# A minibinder at the strand edge of an Ammonifex FeoA protein

The target was a FeoA family protein from Ammonifex, and the binder was an 85-residue miniprotein.

Target sequence: MGEELVSLDRLAPGSSGVVVAVQGEARERLLDLGMVEGTTVEVARQGDPTLYRLRGYLLALRKSDACRVLVREVRNEKGSYRSLGR

Starting design: SEEEKKEEFMKEVKEEILKLFKEYGVPVSAKELGVHFSHDISPKEQRETLKEQFYELVKKYKGAKEIKKKIEKIVDKPFKEVFLQ

The two are predicted to dock like this:
């Protein structure tokens, strides 16, 4: 019960998350773009749109779409994000 | 169709950018140049996003100013010029 999910748009630059769910009307489209449950997504470059790295390519999403993607934050090698995402 | 023309434009841009980076000795993998865009991102925003991505890739290499200007020329090409050339 101590797990925390964050929306993809709140994932910090340089951090990664594993897709848990994709919500809303954009679900089908985001699945076609590669936002599939179990996929690891990294924030490559924050902005509007933000560039995400997944499955060997970059995907640009606006915050309005990124907020529909729920991820479980993955521990960084440096460890600092573990305390923020858990 | 318009979507096929957009795909061809992106392919041509990627190929020209790879050639440019090779000319200037900027190491890059093709996966760093391929950007997919959600449907709600306009062509103008797509071009700006591509330029920003390519600028980031070159900012630490010699000749970055010259490379950035050539990136602008490649990315800002009118859609129809890409298919007519």
């Amino acid at each position: 019960m101590g797990e925390e999910l964050v929306s993809l748009d709140r994932l910090a630059p340089g951090s990664s998350g594993v897709v848990v769910a994709v919500q809303g009307e954009a679900r089908e489209r985001l699945l076609d773009l590669g936002m599939v449950e179990g996929t690891t997504v990294e924030v490559a470059r924050q902005g509007d749109p933000t560039l995400y790295r997944l499955r060997g390519y970059l995907l640009a999403l606006r915050k309005s779409d990124a907020c529909r993607v729920l991820v479980r934050e993955v521990r960084n090698e440096k460890g600092s994000y573990r305390s923020l995402g858990r | 169709s318009e979507e096929e023309k957009k795909e061809e434009f992106m392919k041509e841009v990627k190929e020209e950018i790879l050639k440019l980076f090779k000319e200037y000795g900027v190491p890059v993998s093709a996966k760093e140049l391929g950007v997919h865009f959600s449907h709600d991102i306009s062509p103008k925003e797509q071009r700006e996003t591509l330029k920003e991505q390519f600028y980031e890739l070159v900012k630490k290499y010699k000749g970055a100013k010259e490379i950035k200007k050539k990136i602008e020329k490649i990315v800002d090409k009118p859609f129809k010029e890409v298919f007519l050339q």

All structures and binding effects described here are a model's predictions, presumably reasonable but not measured.

The starting binder laid a strand alongside a target strand, with Gly34, His36 and Ser38 making backbone hydrogen bonds to the target's Leu58 and Ala60. In the following loop, binder His39 met target Arg29, while Asp40 and Ile41 lay against target Arg62. The binder's second helix covered target Leu51 and formed salt bridges to Arg45 and Arg62. Each variant was built on and compared with the best design so far, called the template.

## V35T

V35T sharply reduced predicted binding, leaving no reliable pose. Binder Val35 had packed against target Leu58. Threonine has nearly the same shape but replaces a methyl with a hydroxyl, so this spot probably needs a nonpolar surface.

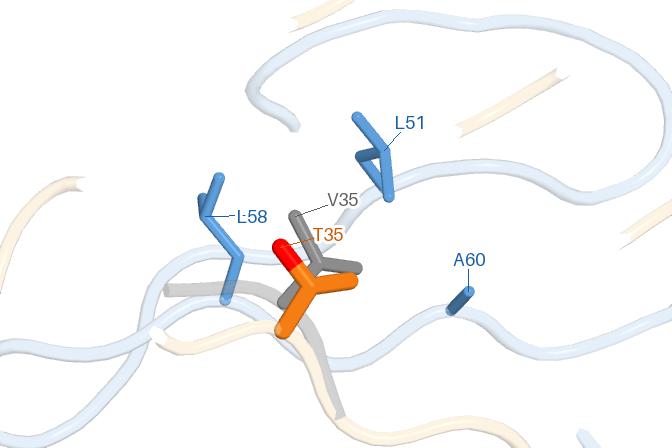
V35T near target Leu51, Leu58 and Ala60, with the old side chain gray, the new one orange and target residues blue. Each close-up shows one of several predicted models, with close polar atoms joined by dashes; some don't hold up in repeat predictions, and the text doesn't count them.

## G34A/F37L/I41V

The predicted effect of G34A/F37L/I41V was strongly negative, and the binder could not be placed with confidence. Gly34 had hydrogen-bonded to the target backbone, Phe37 had covered target Ala60, and Ile41 had touched target Pro49, Ala60 and Arg62. Shrinking two neighboring hydrophobic groups may have loosened the packing, though no edit was isolated.

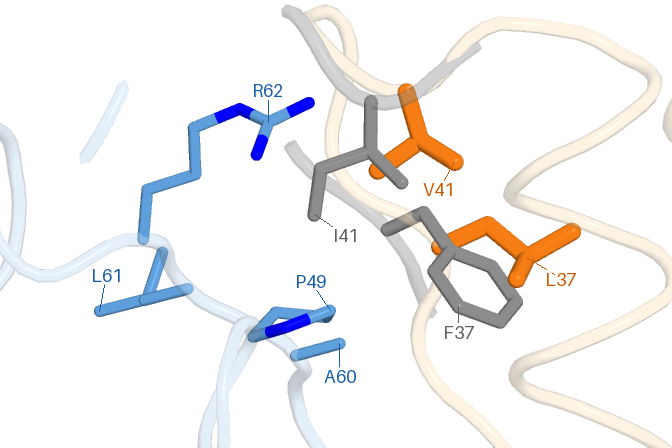
I41V and F37L, overlaid on the template's pose, near target Pro49, Ala60, Leu61 and Arg62.

## E32Y/D40E

With E32Y/D40E, predicted binding fell steeply and the pose became uncertain. Glu32 had only grazed target Leu58, whereas Asp40 had held target Arg62 through a salt bridge, packing and a backbone hydrogen bond. Glutamate's extra length may have upset that fit, but the tyrosine could also be responsible.

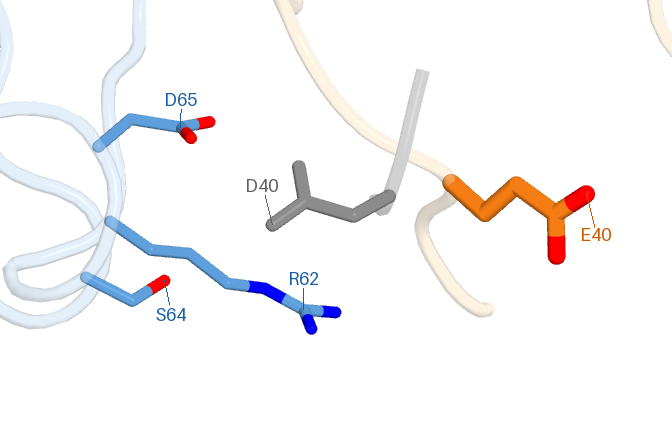
D40E beside target Arg62, Ser64 and Asp65.

## K31Y/E32M

K31Y/E32M greatly reduced predicted binding and gave no dependable pose. Two charged loop residues, lying by target Gly56 and Leu58, had become largely hydrophobic. Their modest original contacts do not explain so large a loss.

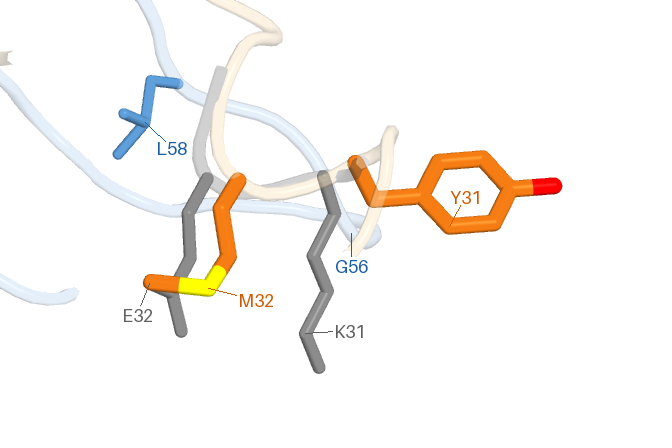
K31Y and E32M, overlaid on the template's pose, near target Gly56 and Leu58.

## H36M/I41Q

H36M/I41Q had a large negative predicted effect, with no settled docking. His36 had rested on target Tyr57, and Ile41 on the patch around target Pro49. Polar glutamine may suit that patch poorly, although methionine's share is unknown.

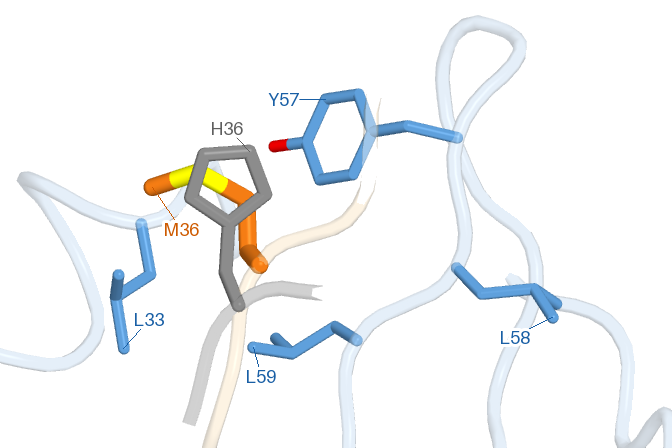
H36M among target Leu33, Tyr57, Leu58 and Leu59.

## K31Q

K31Q left predicted binding essentially unchanged, and the template stayed. Lysine had packed on target Gly56, which glutamine only brushed. Neither that packing nor the positive charge appeared essential.

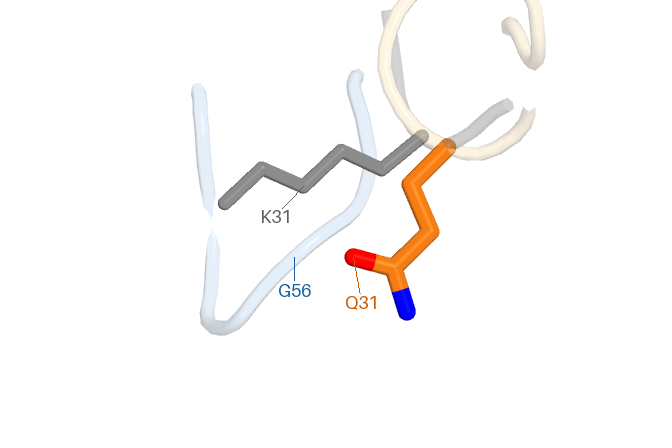
K31Q beside target Gly56.

## H36S

Predicted binding was reduced by H36S. Serine preserved the backbone hydrogen bonds to target Leu58 and Ala60 but lost histidine's packing on Tyr57. The side chain therefore seemed to contribute something beyond strand pairing.

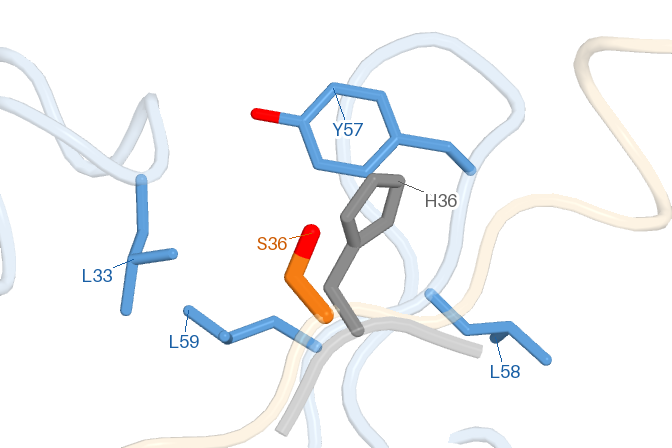
H36S among target Leu33, Tyr57, Leu58 and Leu59.

## V35L/F37I/H39F

V35L/F37I/H39F reduced predicted binding severely, and no trustworthy pose emerged. The edits reshaped the side chains facing target Leu58 and Ala60 and removed the group that hydrogen-bonded to target Arg29. Hydrophobicity alone was apparently not enough, though the blame cannot be apportioned.

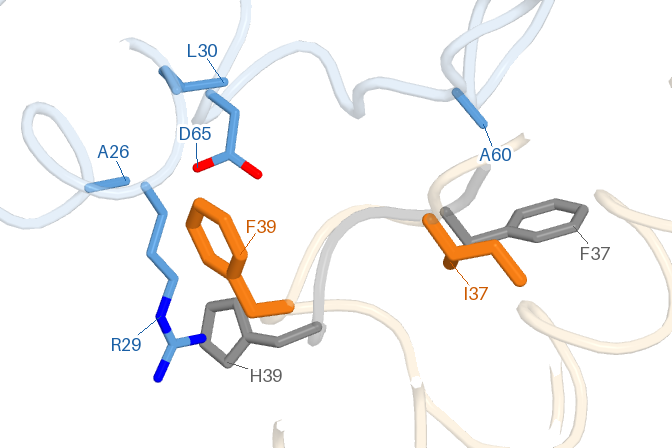
H39F and F37I near target Ala26, Arg29, Leu30, Ala60 and Asp65.

## E48R

E48R improved predicted binding and became the template. On the binder's second helix, Glu48 had made no consistent target contact, whereas arginine hydrogen-bonded to the backbone of the target's Asp48. A long, positive donor plausibly suits this acidic loop. The gain came even though binder Gly34 lost its backbone bond and binder Glu45 now lay near the like-charged Asp48.

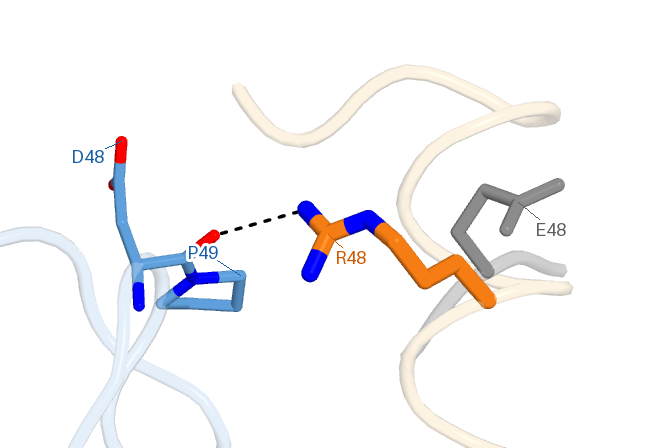
E48R beside target Asp48 and Pro49.

## E32K/V35L/E56Q

For E32K/V35L/E56Q, the predicted effect was heavily negative, with the pose unresolved. In the new template, Glu32 formed a salt bridge with target Arg53, which lysine would be expected to repel. Glu56 had hardly reached target Arg45. Leucine at 35 had now appeared in two poor variants, but never alone.

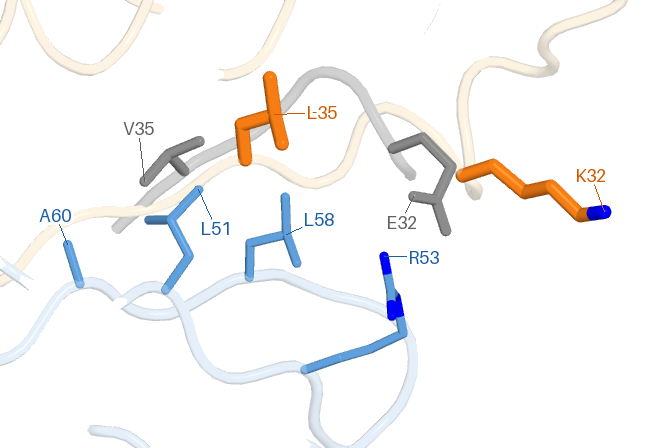
V35L and E32K, overlaid on the template's pose, near target Leu51, Arg53, Leu58 and Ala60.

## F37W/I41V/E56V

Predicted binding dropped markedly with F37W/I41V/E56V, and the model found no convincing arrangement. Phe37 and Ile41 had shared the surface around target Ala60, while Glu56 was peripheral. A larger ring beside a smaller aliphatic group may have fitted that surface badly.

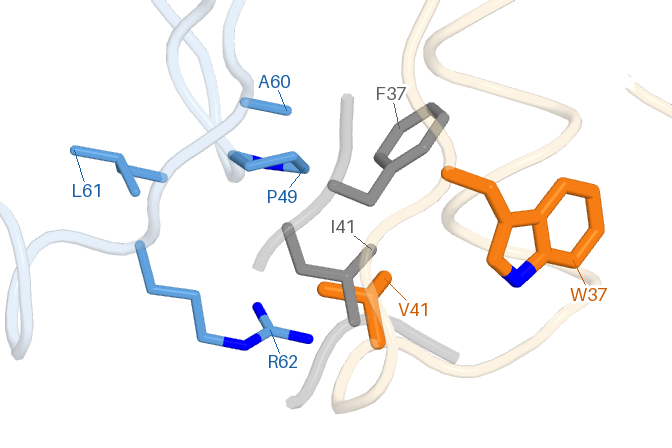
I41V and F37W, overlaid on the template's pose, near target Pro49, Ala60, Leu61 and Arg62.

## V35D/D40Y/E52Q

V35D/D40Y/E52Q greatly reduced predicted binding and left the docking in doubt. It put a charge where valine had met target Leu58 and removed the acids paired with target Arg62 and Arg45. Any of these could have been costly.

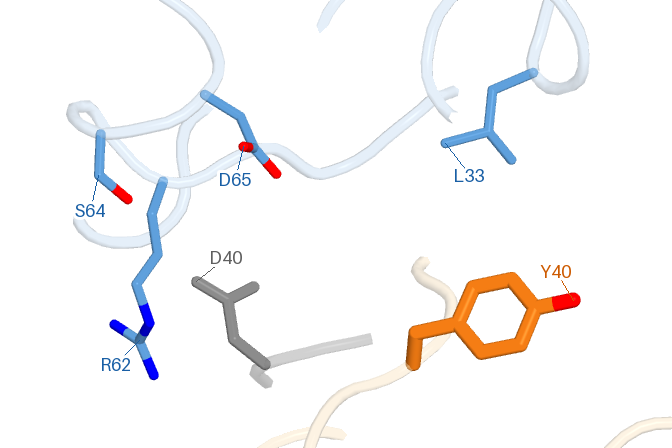
D40Y, overlaid on the template's pose, near target Leu33, Arg62, Ser64 and Asp65.

## H36V/Q53H

The predicted effect of H36V/Q53H was positive, and both edits entered the template. Val36 kept the backbone bonds and Tyr57 contact and also reached target Leu59. His53 covered target Leu51 and Leu58, as glutamine had. Binder Ser38 gained hydrogen bonds to target Arg29 and Asp65, and Glu45 no longer crowded target Asp48. Valine favors strands and offers the hydrophobic surface that serine lacked, making it a plausible but unproven source of the gain.

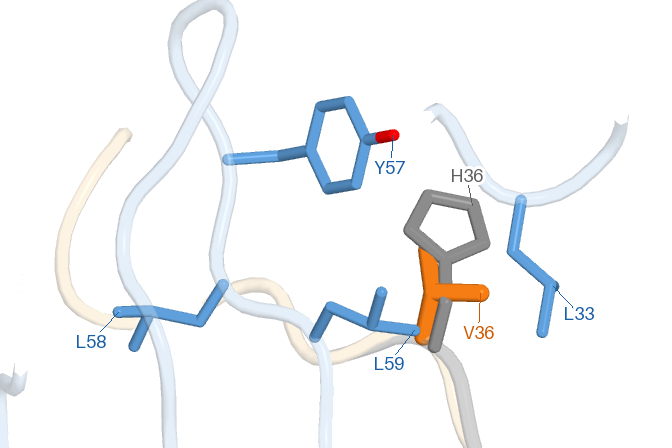
H36V among target Leu33, Tyr57, Leu58 and Leu59.

## K31E/S42L

K31E/S42L reduced predicted binding substantially. Glu31 packed on target Gly56, and Leu42, like serine, scarcely touched target Arg62. The losses lay elsewhere: Glu32's salt bridge to target Arg53, Ser38's hydrogen bond to Arg29 and Asp40's packing on Arg62. The edits may have disturbed the loops flanking the binder's strand.

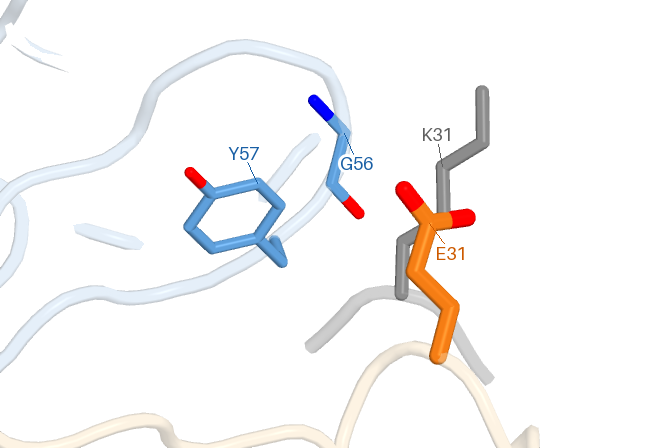
K31E near target Gly56 and Tyr57.

## D40Q

D40Q had a negative predicted effect. Glutamine hydrogen-bonded to target Ser64 but gave up aspartate's contacts with Arg62, and binder Ile41 lost its hold on that arginine too. The short acid seemed worth keeping despite its proximity to target Asp65.

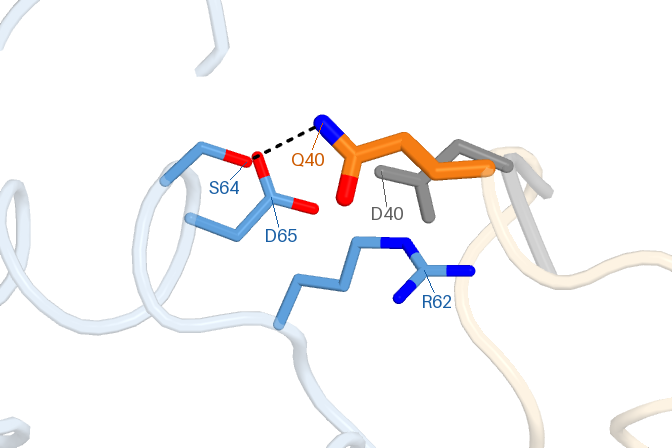
D40Q beside target Arg62, Ser64 and Asp65.

## K31S/G34N/E56D

Predicted binding improved with K31S/G34N/E56D, which became the template. Ser31 packed on target Gly56, where lysine had by then made only glancing contact. Asn34 added packing on target Tyr57 while keeping the backbone bond to Leu58, which the template had regained. Asp56 formed a salt bridge with target Arg45, where glutamate had lacked a stable partner. Together these apparently outweighed Glu45's renewed approach to target Asp48.

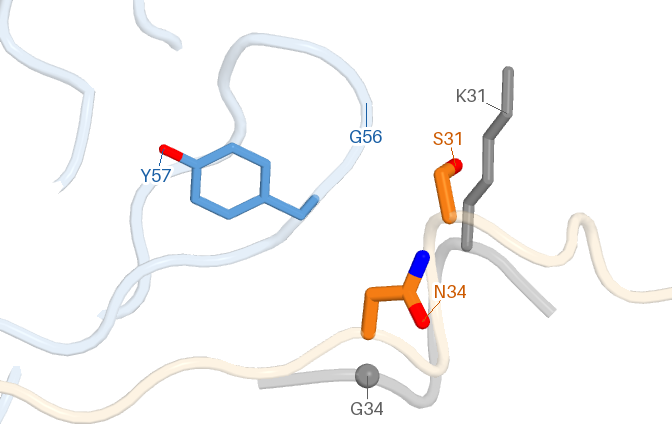
K31S and G34N beside target Gly56 and Tyr57.

## F37Y/I41Y/D56E

F37Y/I41Y/D56E caused a large reduction in predicted binding. Tyr37 still covered target Ala60, and Tyr41 added packing on Ala60 and a hydrogen bond to the backbone of target Arg62. Glu56, however, lost the salt bridge to target Arg45. That loss or the burden of accommodating two tyrosines may have mattered, but the contacts do not fully explain the drop.

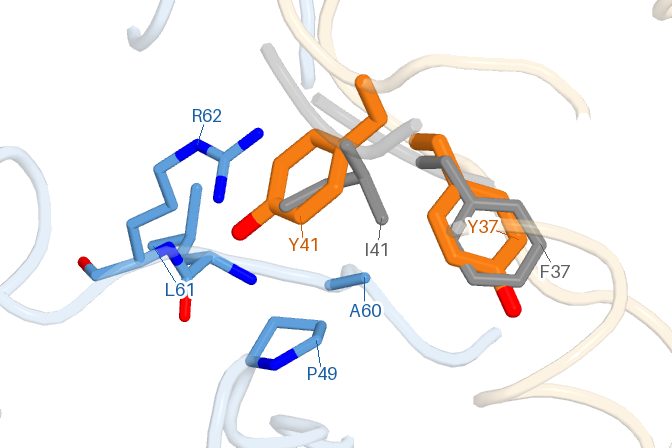
I41Y and F37Y near target Pro49, Ala60, Leu61 and Arg62.

## E32D/H39R

Predicted binding was about the same with E32D/H39R, so the template was retained. Asp32 preserved the salt bridge to target Arg53, and Ser31 gained a hydrogen bond to that residue. Arg39 still packed on target Arg29 but exchanged a hydrogen bond for a like-charge approach. These changes may have offset each other.

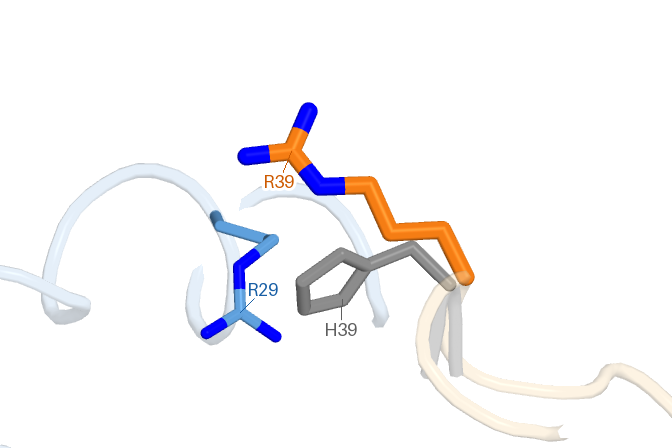
H39R beside target Arg29.

## F37M/E45G/H53N

The predicted effect of F37M/E45G/H53N was strongly negative, with no credible pose. Phe37 had covered target Ala60, Glu45 had paired with Arg62, and His53 had covered Leu51 and Leu58. Losing two rings and an acid probably weakened those contacts, and glycine may also have destabilized the helix.

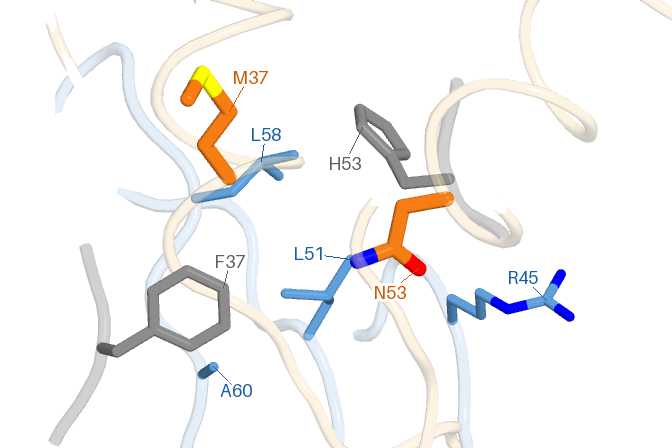
H53N and F37M, overlaid on the template's pose, near target Arg45, Leu51, Leu58 and Ala60.

## The final design: K31S/G34N/H36V/E48R/Q53H/E56D

The best design carried these six edits. Its predicted binding was much improved over the start, and its interface was modelled with confidence.

Final sequence: SEEEKKEEFMKEVKEEILKLFKEYGVPVSASELNVVFSHDISPKEQRRTLKEHFYDLVKKYKGAKEIKKKIEKIVDKPFKEVFLQ

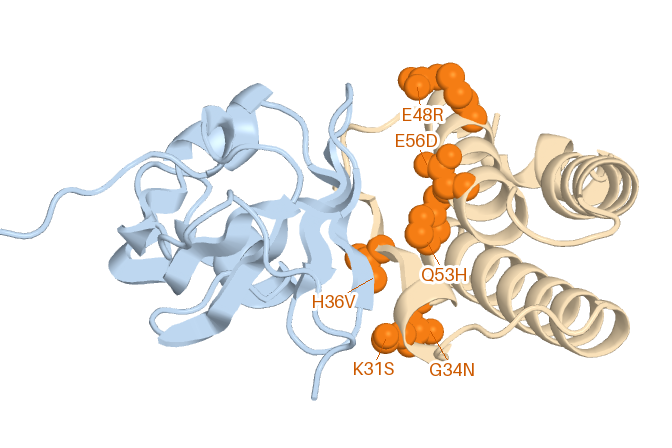
The final complex, with the target pale blue, the binder pale orange and side chains that differ from the start as orange spheres.

## What this target wants

The predictions favor a binder strand paired with the target's Leu58 and Ala60 backbone and clad in well-fitted hydrophobic groups. These were Val35 against Leu58, Val36 against Tyr57 and Leu59, Phe37 over Ala60, and Ile41 by Pro49. Binder Asn34 extended the Tyr57 contact, Thr49 and His53 covered Leu51, and Ser38 and His39 supplied hydrogen bonds to Arg29.

Around this core, the predictions favor acids facing the target's arginines: binder Glu32 or Asp32 at Arg53, Asp40 and Glu45 at Arg62, and Glu52 and Asp56 at Arg45. The target's Asp48 loop instead suited a positive donor, binder Arg48.

The clearest things to avoid are a polar group at binder position 35, a very small side chain at 36 and loss of the aspartate at 40. Every variant that replaced Phe37 or Ile41 also fared far worse in the predictions, though always alongside other edits, so retaining both is the cautious choice.